# A minibinder against glycine–tRNA ligase

The starting design was a 72-residue minibinder with three helices, and the modelling could not place it on the target with any certainty. That target was glycine–tRNA ligase from Actinomycetes, possibly a single domain of the enzyme. All structures and outcomes here were computed, and none was checked by experiment.

Target sequence: MALVYGERLAEFSRERLDGRPVPDDLRALLIAQWEGRDDFARLLGLEFFEPGELHPFLDTGYLSAEELADPEMRAVNAGAARMAAYVKLVAKGGKGWVGYWLHPDEPTAPAWRLIELDTEFTLWHASGSTLAEGAAAEQAGYQDEPDERLAYAQLAAELAALGLPLSTADFDALDDSDYAVDPEKLMETLIEEERARLGLG

Starting binder sequence: KKEKRERRERRTEEVEEIVKENYKPLNELVSKFKRSKKAVYYFFRRAVKELVGEDVDDVVFRAVFLFFLRLR

Predicted complex (target, then binder):
Amino acid sequence: MALVYGERLAEFSRERLDGRPVPDDLRALLIAQWEGRDDFARLLGLEFFEPGELHPFLDTGYLSAEELADPEMRAVNAGAARMAAYVKLVAKGGKGWVGYWLHPDEPTAPAWRLIELDTEFTLWHASGSTLAEGAAAEQAGYQDEPDERLAYAQLAAELAALGLPLSTADFDALDDSDYAVDPEKLMETLIEEERARLGLG
Amino acid sequence: KKEKRERRERRTEEVEEIVKENYKPLNELVSKFKRSKKAVYYFFRRAVKELVGEDVDDVVFRAVFLFFLRLR
């Protein structure tokens, strides 16, 4: 751990991870960004949140007062706000934002589950055992190399040369297991609970 | 794996046709909330489930939702 960044890491963890320990790869990527390096950002397509940036599920600043007062909108916003407790986004990347699926029923060992939110607010299953792996897998689909396995392996080699080895360079070995709790179904359930609380039906 | 992908593609086309055939009432339903992508997604998903009569696989639903957005 880089001692000069301890307070910034603790702040990031408090704001983005509910005070959880920062995973090793995430710590390295954050420090690289804070030092002004762009080598990892270029390879992974990630830009980590600054302090105070608002979680997309919590952002209602684009709605009018009339829309915010609408009970149907209140239910959706309340359900999304509850969902934000489990969808712990850390960076802009991929099709929108990336982070961790940290529902209490999900295993946290050997690694946290990954998740992506796109700009149309759909949740995507993300493969891999670390944020760096998930981001590299996503970026492998954008490379000129048509073989995604080869593209991923090439990204893994470049990352290792820069000091961030992935747990596997084998695209087919990436963790692609289903979630224990389906994020989309949970979001629907939470919104329906808020609708019931408001007497909507 | 090829067979699974083909089944998903056929299912996607089936649900897209249902969405296309019901476009007007679906669009009217979500247009009340058009400024909230969260609300549009929620109400569309709920409506599609009712039209199809069952939950739709997430991969299929996502493709169908993007299809619907292109129709709007």

Each variant was made from the running best, initially the starting design, and compared with it. Mutated positions always belong to the binder.

## Helices 2 and 3 of the binder

The first variant combined K to F at position 37, K to E at position 38, R to H at position 46 and L to I at position 66, and was predicted to be deleterious. Position 66 lay in helix 3 and the others in helix 2. Neither design had a reliable placement, so contacts could not explain the loss.

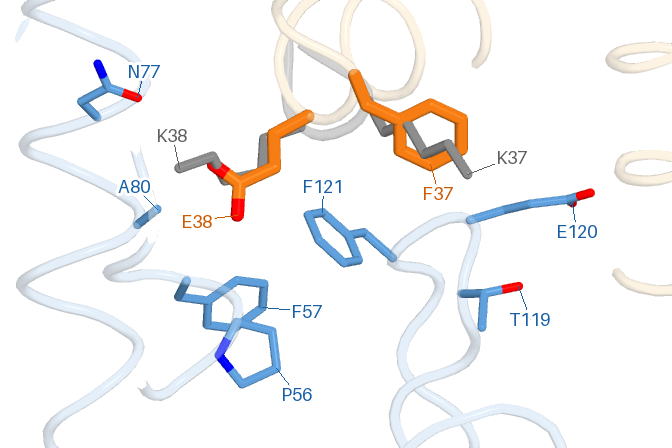
K to E at position 38 and K to F at position 37, with old side chains in gray, new ones in orange, and target residues including F57, E120 and F121 in blue. Here and below, any dashes link polar atoms that lie close in one sampled model; a bond that most other predictions lack is treated as absent in the text.

R to K at position 45 was predicted to be neutral. The mutation kept a positive charge on helix 2, and the binder still had no settled position.

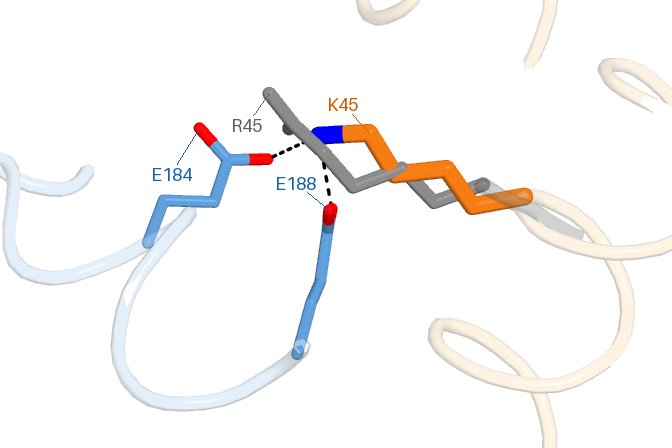
R to K at position 45, with target E184 and E188.

On its own, K to L at position 37 came out as deleterious in the prediction. It traded a charged side chain for a hydrophobic one, but with the placement still uncertain, no particular contact could be blamed.

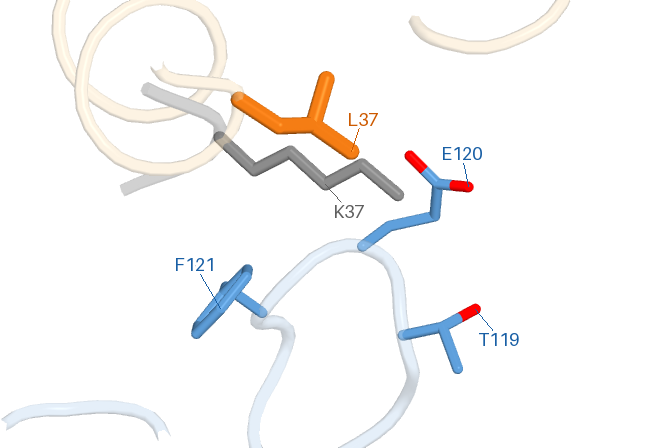
K to L at position 37, with target T119, E120 and F121.

L to R at position 66 was predicted to stabilize the complex greatly. The binder now took up a definite position, with R66 lying against target T122 and hydrogen bonding to its backbone. Arginine can donate hydrogen bonds from the end of a long side chain, as leucine cannot, which may have helped to locate helix 3 on this target loop. This variant became the running best.

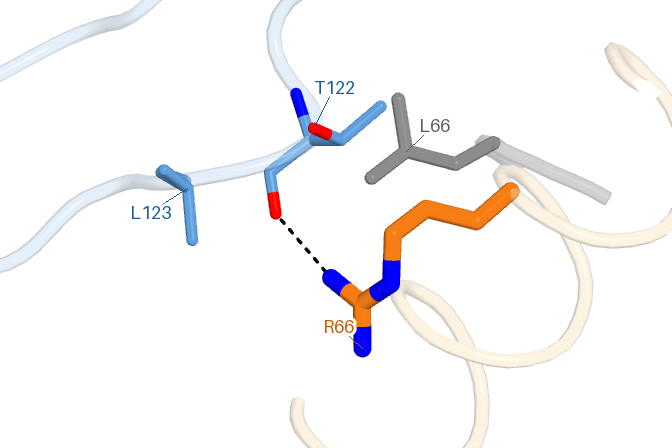
L to R at position 66, with target T122 and L123.

## The acidic helix and neighbouring loops of the target

Pairing R to E at position 11 with R to K at position 45 was predicted to destabilize the complex. Position 11, in helix 1, had no lasting target contact before or after. Binder K45 kept the salt bridges that arginine had made with target E184 and E188, so the contacts offered no clear explanation.

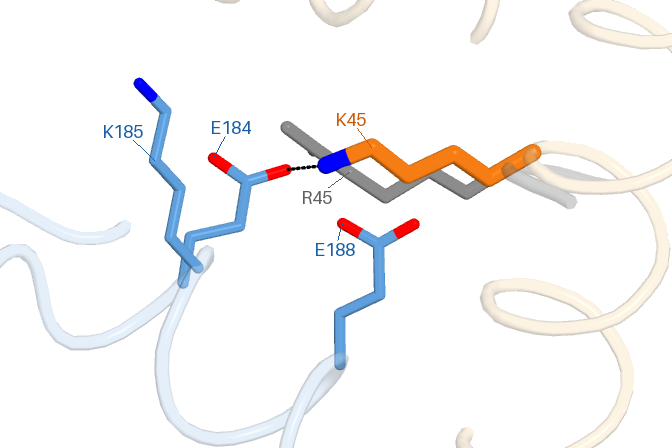
R to K at position 45, with target E184, K185 and E188.

The next variant carried K to G at position 37, K to I at position 38, V to S at position 40 and R to K at position 45, and its predicted effect was deleterious. Binder K37 had rested against target E120 and F121, forming a salt bridge with the glutamate, whereas glycine only grazed target Y62 and F121. Binder I38 kept the lysine's hydrophobic neighbours, target F57, A80, F121 and M187, while S40 brushed target Y62 and K45 retained its bridges. The whole binder also shifted. Losing the K37 bridge and putting glycine in a helix were plausible costs, though neither was isolated.

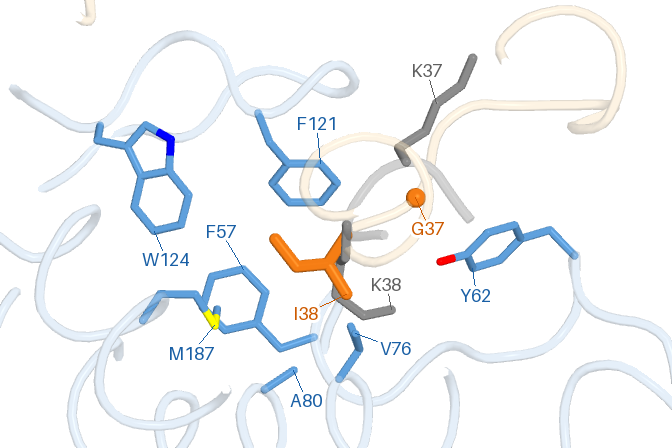
K to I at position 38 and K to G at position 37, with target residues including F57, Y62, F121 and M187.

A strongly deleterious effect was predicted for Y to N at position 42, R to E at position 45, R to L at position 62 and L to A at position 69 together. The binder lost its defined placement. Its Y42 had lain against target V76, I191 and R195 and hydrogen bonded to E192. Binder R45 had paired with target E184 and E188, and binder R62 with E184, while L69 had made only glancing contact. Removing positive charges and presenting a glutamate to this acidic helix probably hurt, as may the loss of the aromatic ring.

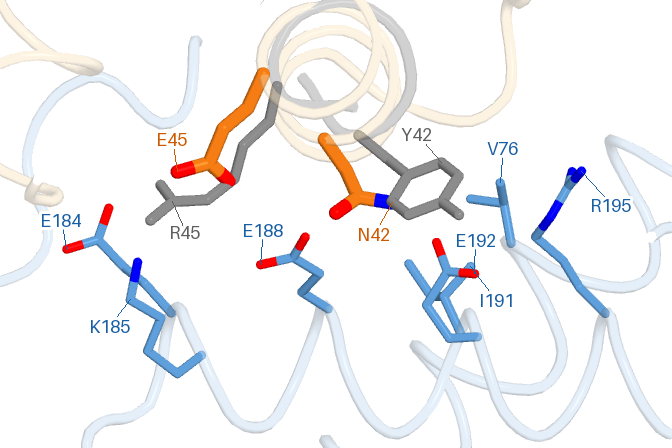
Y to N at position 42 and R to E at position 45, laid onto the earlier design's pose, with target residues including V76, E184, E188 and E192.

## The surfaces around target M73 and F121

A to L at position 39 with F to I at position 43 was predicted to destabilize the complex severely. Binder A39 had sat against target M73 and V76, and leucine reached E72 as well. Binder F43 had covered target E72 and V76, but isoleucine touched only E72. Elsewhere, binder R35 lost its salt bridge to target E67, and binder K38 its hydrogen bond to target Y62. Redistributing bulk along helix 2 may have changed how it seated.

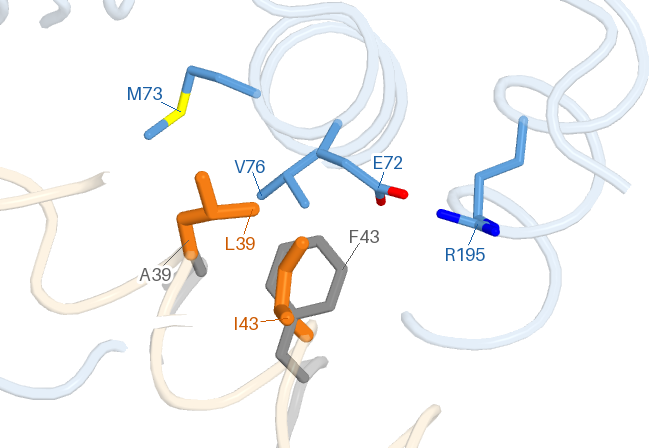
A to L at position 39 and F to I at position 43, with target E72, M73, V76 and R195.

F to M at position 33, in helix 1, was predicted to be strongly deleterious. The phenylalanine had leaned on target E72 and M73, and with methionine the binder could no longer be placed reliably. Since both side chains are hydrophobic, the ring's flat, rigid shape seemed to matter.

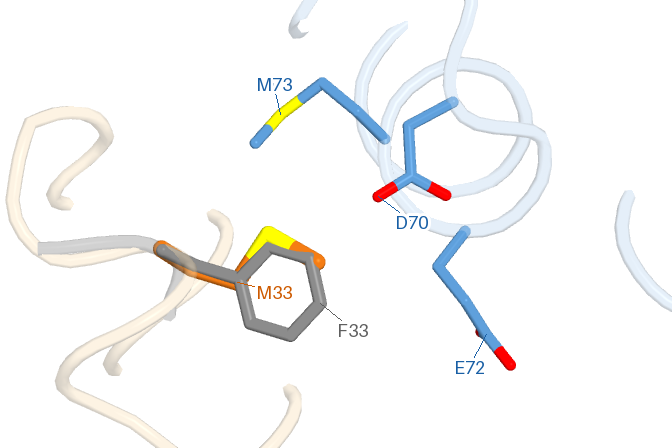
F to M at position 33, with target D70, E72 and M73.

For Y to K at position 41, the prediction was a large destabilization. The tyrosine had contacted target F121 and W124 while hydrogen bonding to E184, and the lysine variant had no dependable placement. In this background, the binder apparently relied on that link between the target's aromatic loop and its acidic helix.

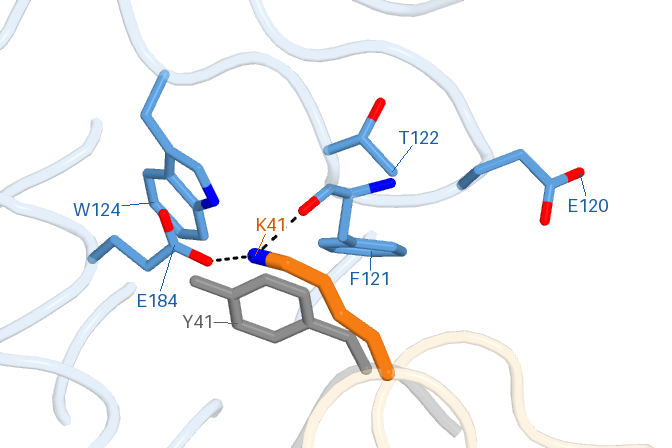
Y to K at position 41, with target residues including F121, W124 and E184.

K to Y at position 37 together with Y to T at position 42 was predicted to be highly deleterious. Again the placement became uncertain. Tyrosine could not replace the salt bridge from binder K37 to target E120, and threonine was probably too short to span target V76, I191 and E192. Either loss could have been responsible.

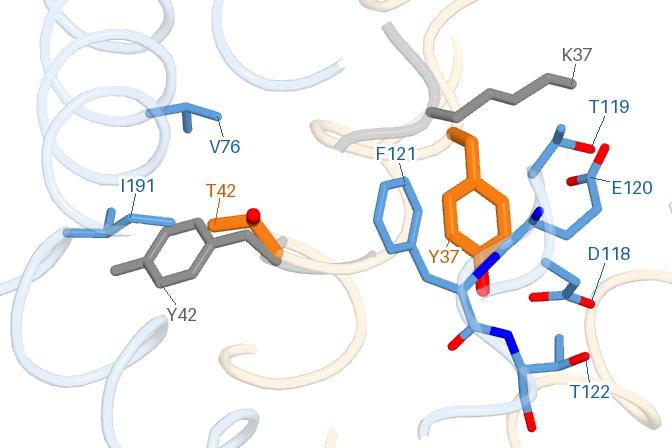
Y to T at position 42 and K to Y at position 37, laid onto the earlier design's pose, with target residues including V76, E120, F121 and I191.

## Helix 2 beside target E184

F to Y at position 33, K to L at position 38, Y to K at position 41 and D to G at position 58 were together predicted to be beneficial. Binder Y33 kept a ring against target E72 and M73. Binder L38 gave up the hydrogen bond to target Y62 but offered an uncharged side chain to F57, F121 and M187. Binder K41 lay along target F121 and W124 and formed a salt bridge with E184. In helix 3, G58 removed a negative charge near target D182 and E184, at the price of a bridge to K185, and binder R62 gained a bridge to target D182.

Lysine at position 41 had been strongly deleterious alone, so its effect evidently depended on the accompanying mutations. Relief of charge repulsion around target E184 may have helped, but no single mutation could take the credit. All four passed into the running best.

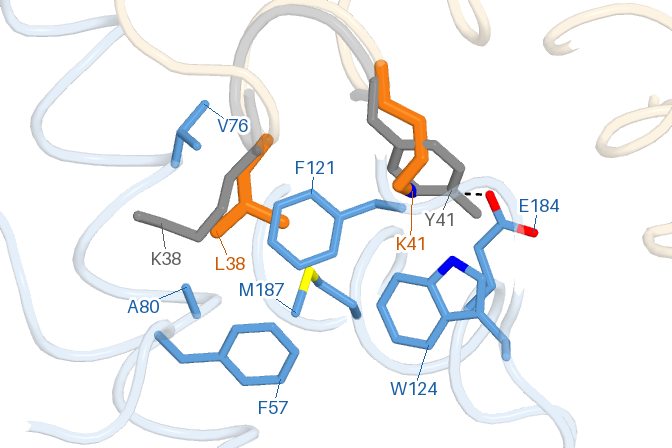
K to L at position 38 and Y to K at position 41, with target residues including F57, F121, W124, E184 and M187.

In this background, R to K at position 45 was predicted to stabilize the complex. The arginine had by now been bridging only to target E188, whereas lysine reached both E184 and E188. Binder R62 also gained a hydrogen bond to the backbone of target T122, although binder K41 and Y42 lost some packing. Lysine may have helped here because it restored a bridge that arginine had still supplied in the previous running best. The mutation was kept.

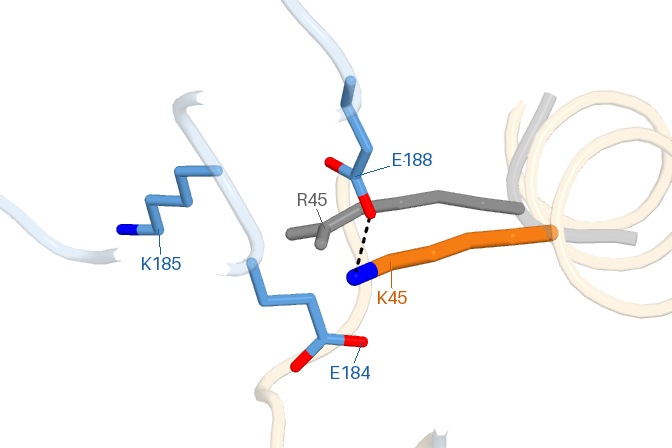
R to K at position 45, with target E184, K185 and E188.

## The binder loop before helix 2

S to W at position 36 was predicted to be strongly deleterious. Serine had touched target M73, and tryptophan added contact with V76 and a hydrogen bond to N77. However, binder A39 came away from target M73, and binder R62 lost its hydrogen bond to the target T122 backbone. The large ring may have gained its contacts at the expense of the wider fit.

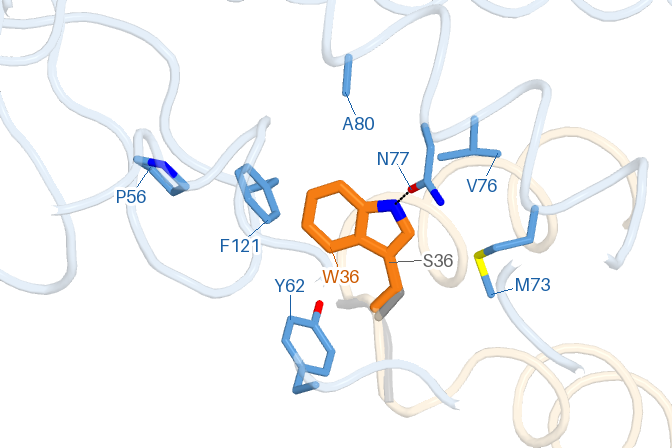
S to W at position 36, with target residues including M73, V76 and N77.

The smaller step of S to T at position 36 was also predicted to destabilize the complex greatly. Threonine lost the contact with target M73 and made no lasting replacement. That seemed too little to explain so large an effect, though a branched side chain might have altered the loop's shape.

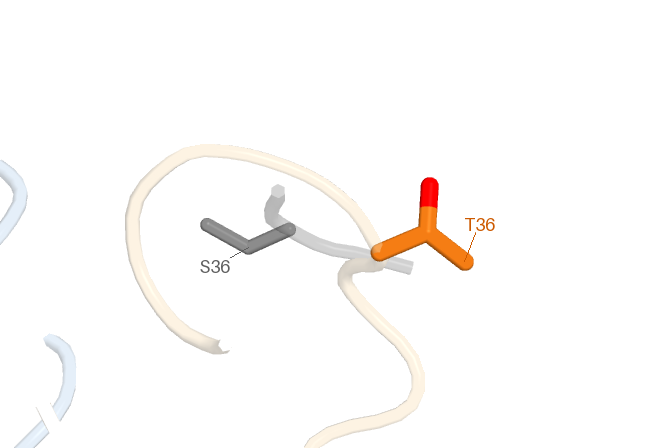
S to T at position 36, with the old binder laid onto the new pose and no target residue near enough to draw.

## The margin of the interface

Y to F at position 23 with K to E at position 49 was predicted to be beneficial. Position 23, in helix 1, made no persistent target contact with either ring. In helix 2, K49 had made none either, and E49 came near the like charge of target E188, so the direct contacts did not explain the gain. Elsewhere, binder D55 gained a salt bridge to target K185, binder Y42 exchanged contact with target R195 for E188, and binder R62 hydrogen bonded to the side chain of target T122 instead of its backbone. The benefit may therefore have been indirect. Both mutations were carried forward.

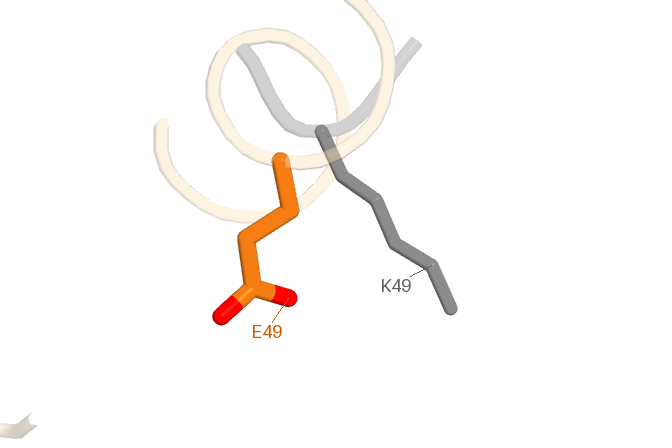
K to E at position 49, with no target residue near enough to draw.

## The whole interface

That last variant was the best overall, predicted to form a far more stable complex than the starting design. It carried F23, Y33, L38, K41, K45, E49, G58 and R66.

Final binder sequence: KKEKRERRERRTEEVEEIVKENFKPLNELVSKYKRSKLAVKYFFKRAVEELVGEDVDGVVFRAVFRFFLRLR

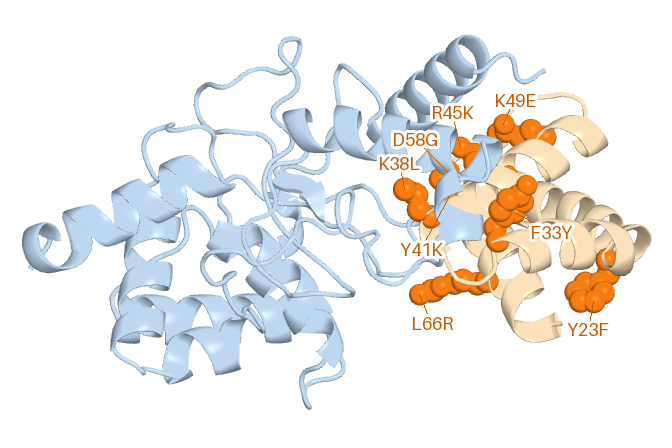
The final complex, with the target in pale blue, the binder in pale orange and side chains that differ from the start as orange spheres.

The predictions favored an interface carried mainly by helix 2, with a hydrophobic centre and positive flanks. Binder L38 met target V76, F121 and M187, while a small A39 and rings at positions 33, 42 and 43 covered the surface formed by target E72, M73, V76 and I191. Around them, binder R35 paired with target E67, K37 with target E120, K41 and K45 with the target's E184 and E188 patch, and R46 with target E192. Many of these preferences were inferred from contacts or combined mutations alone.

On helix 3, the predictions favored arginine at position 66, which first gave the binder a defined placement. It was not among the final contacts, however, where binder R62 and F65 met target T122 and binder L69 met target E120.

The predictions disfavored removing the ring at position 33 or enlarging S36, along with combinations that shortened Y42, redistributed bulk at positions 39 and 43, or stripped positive charge facing the target's glutamates. Lysine at positions 41 and 45 was favored only in designs that also carried Y33, L38 and G58.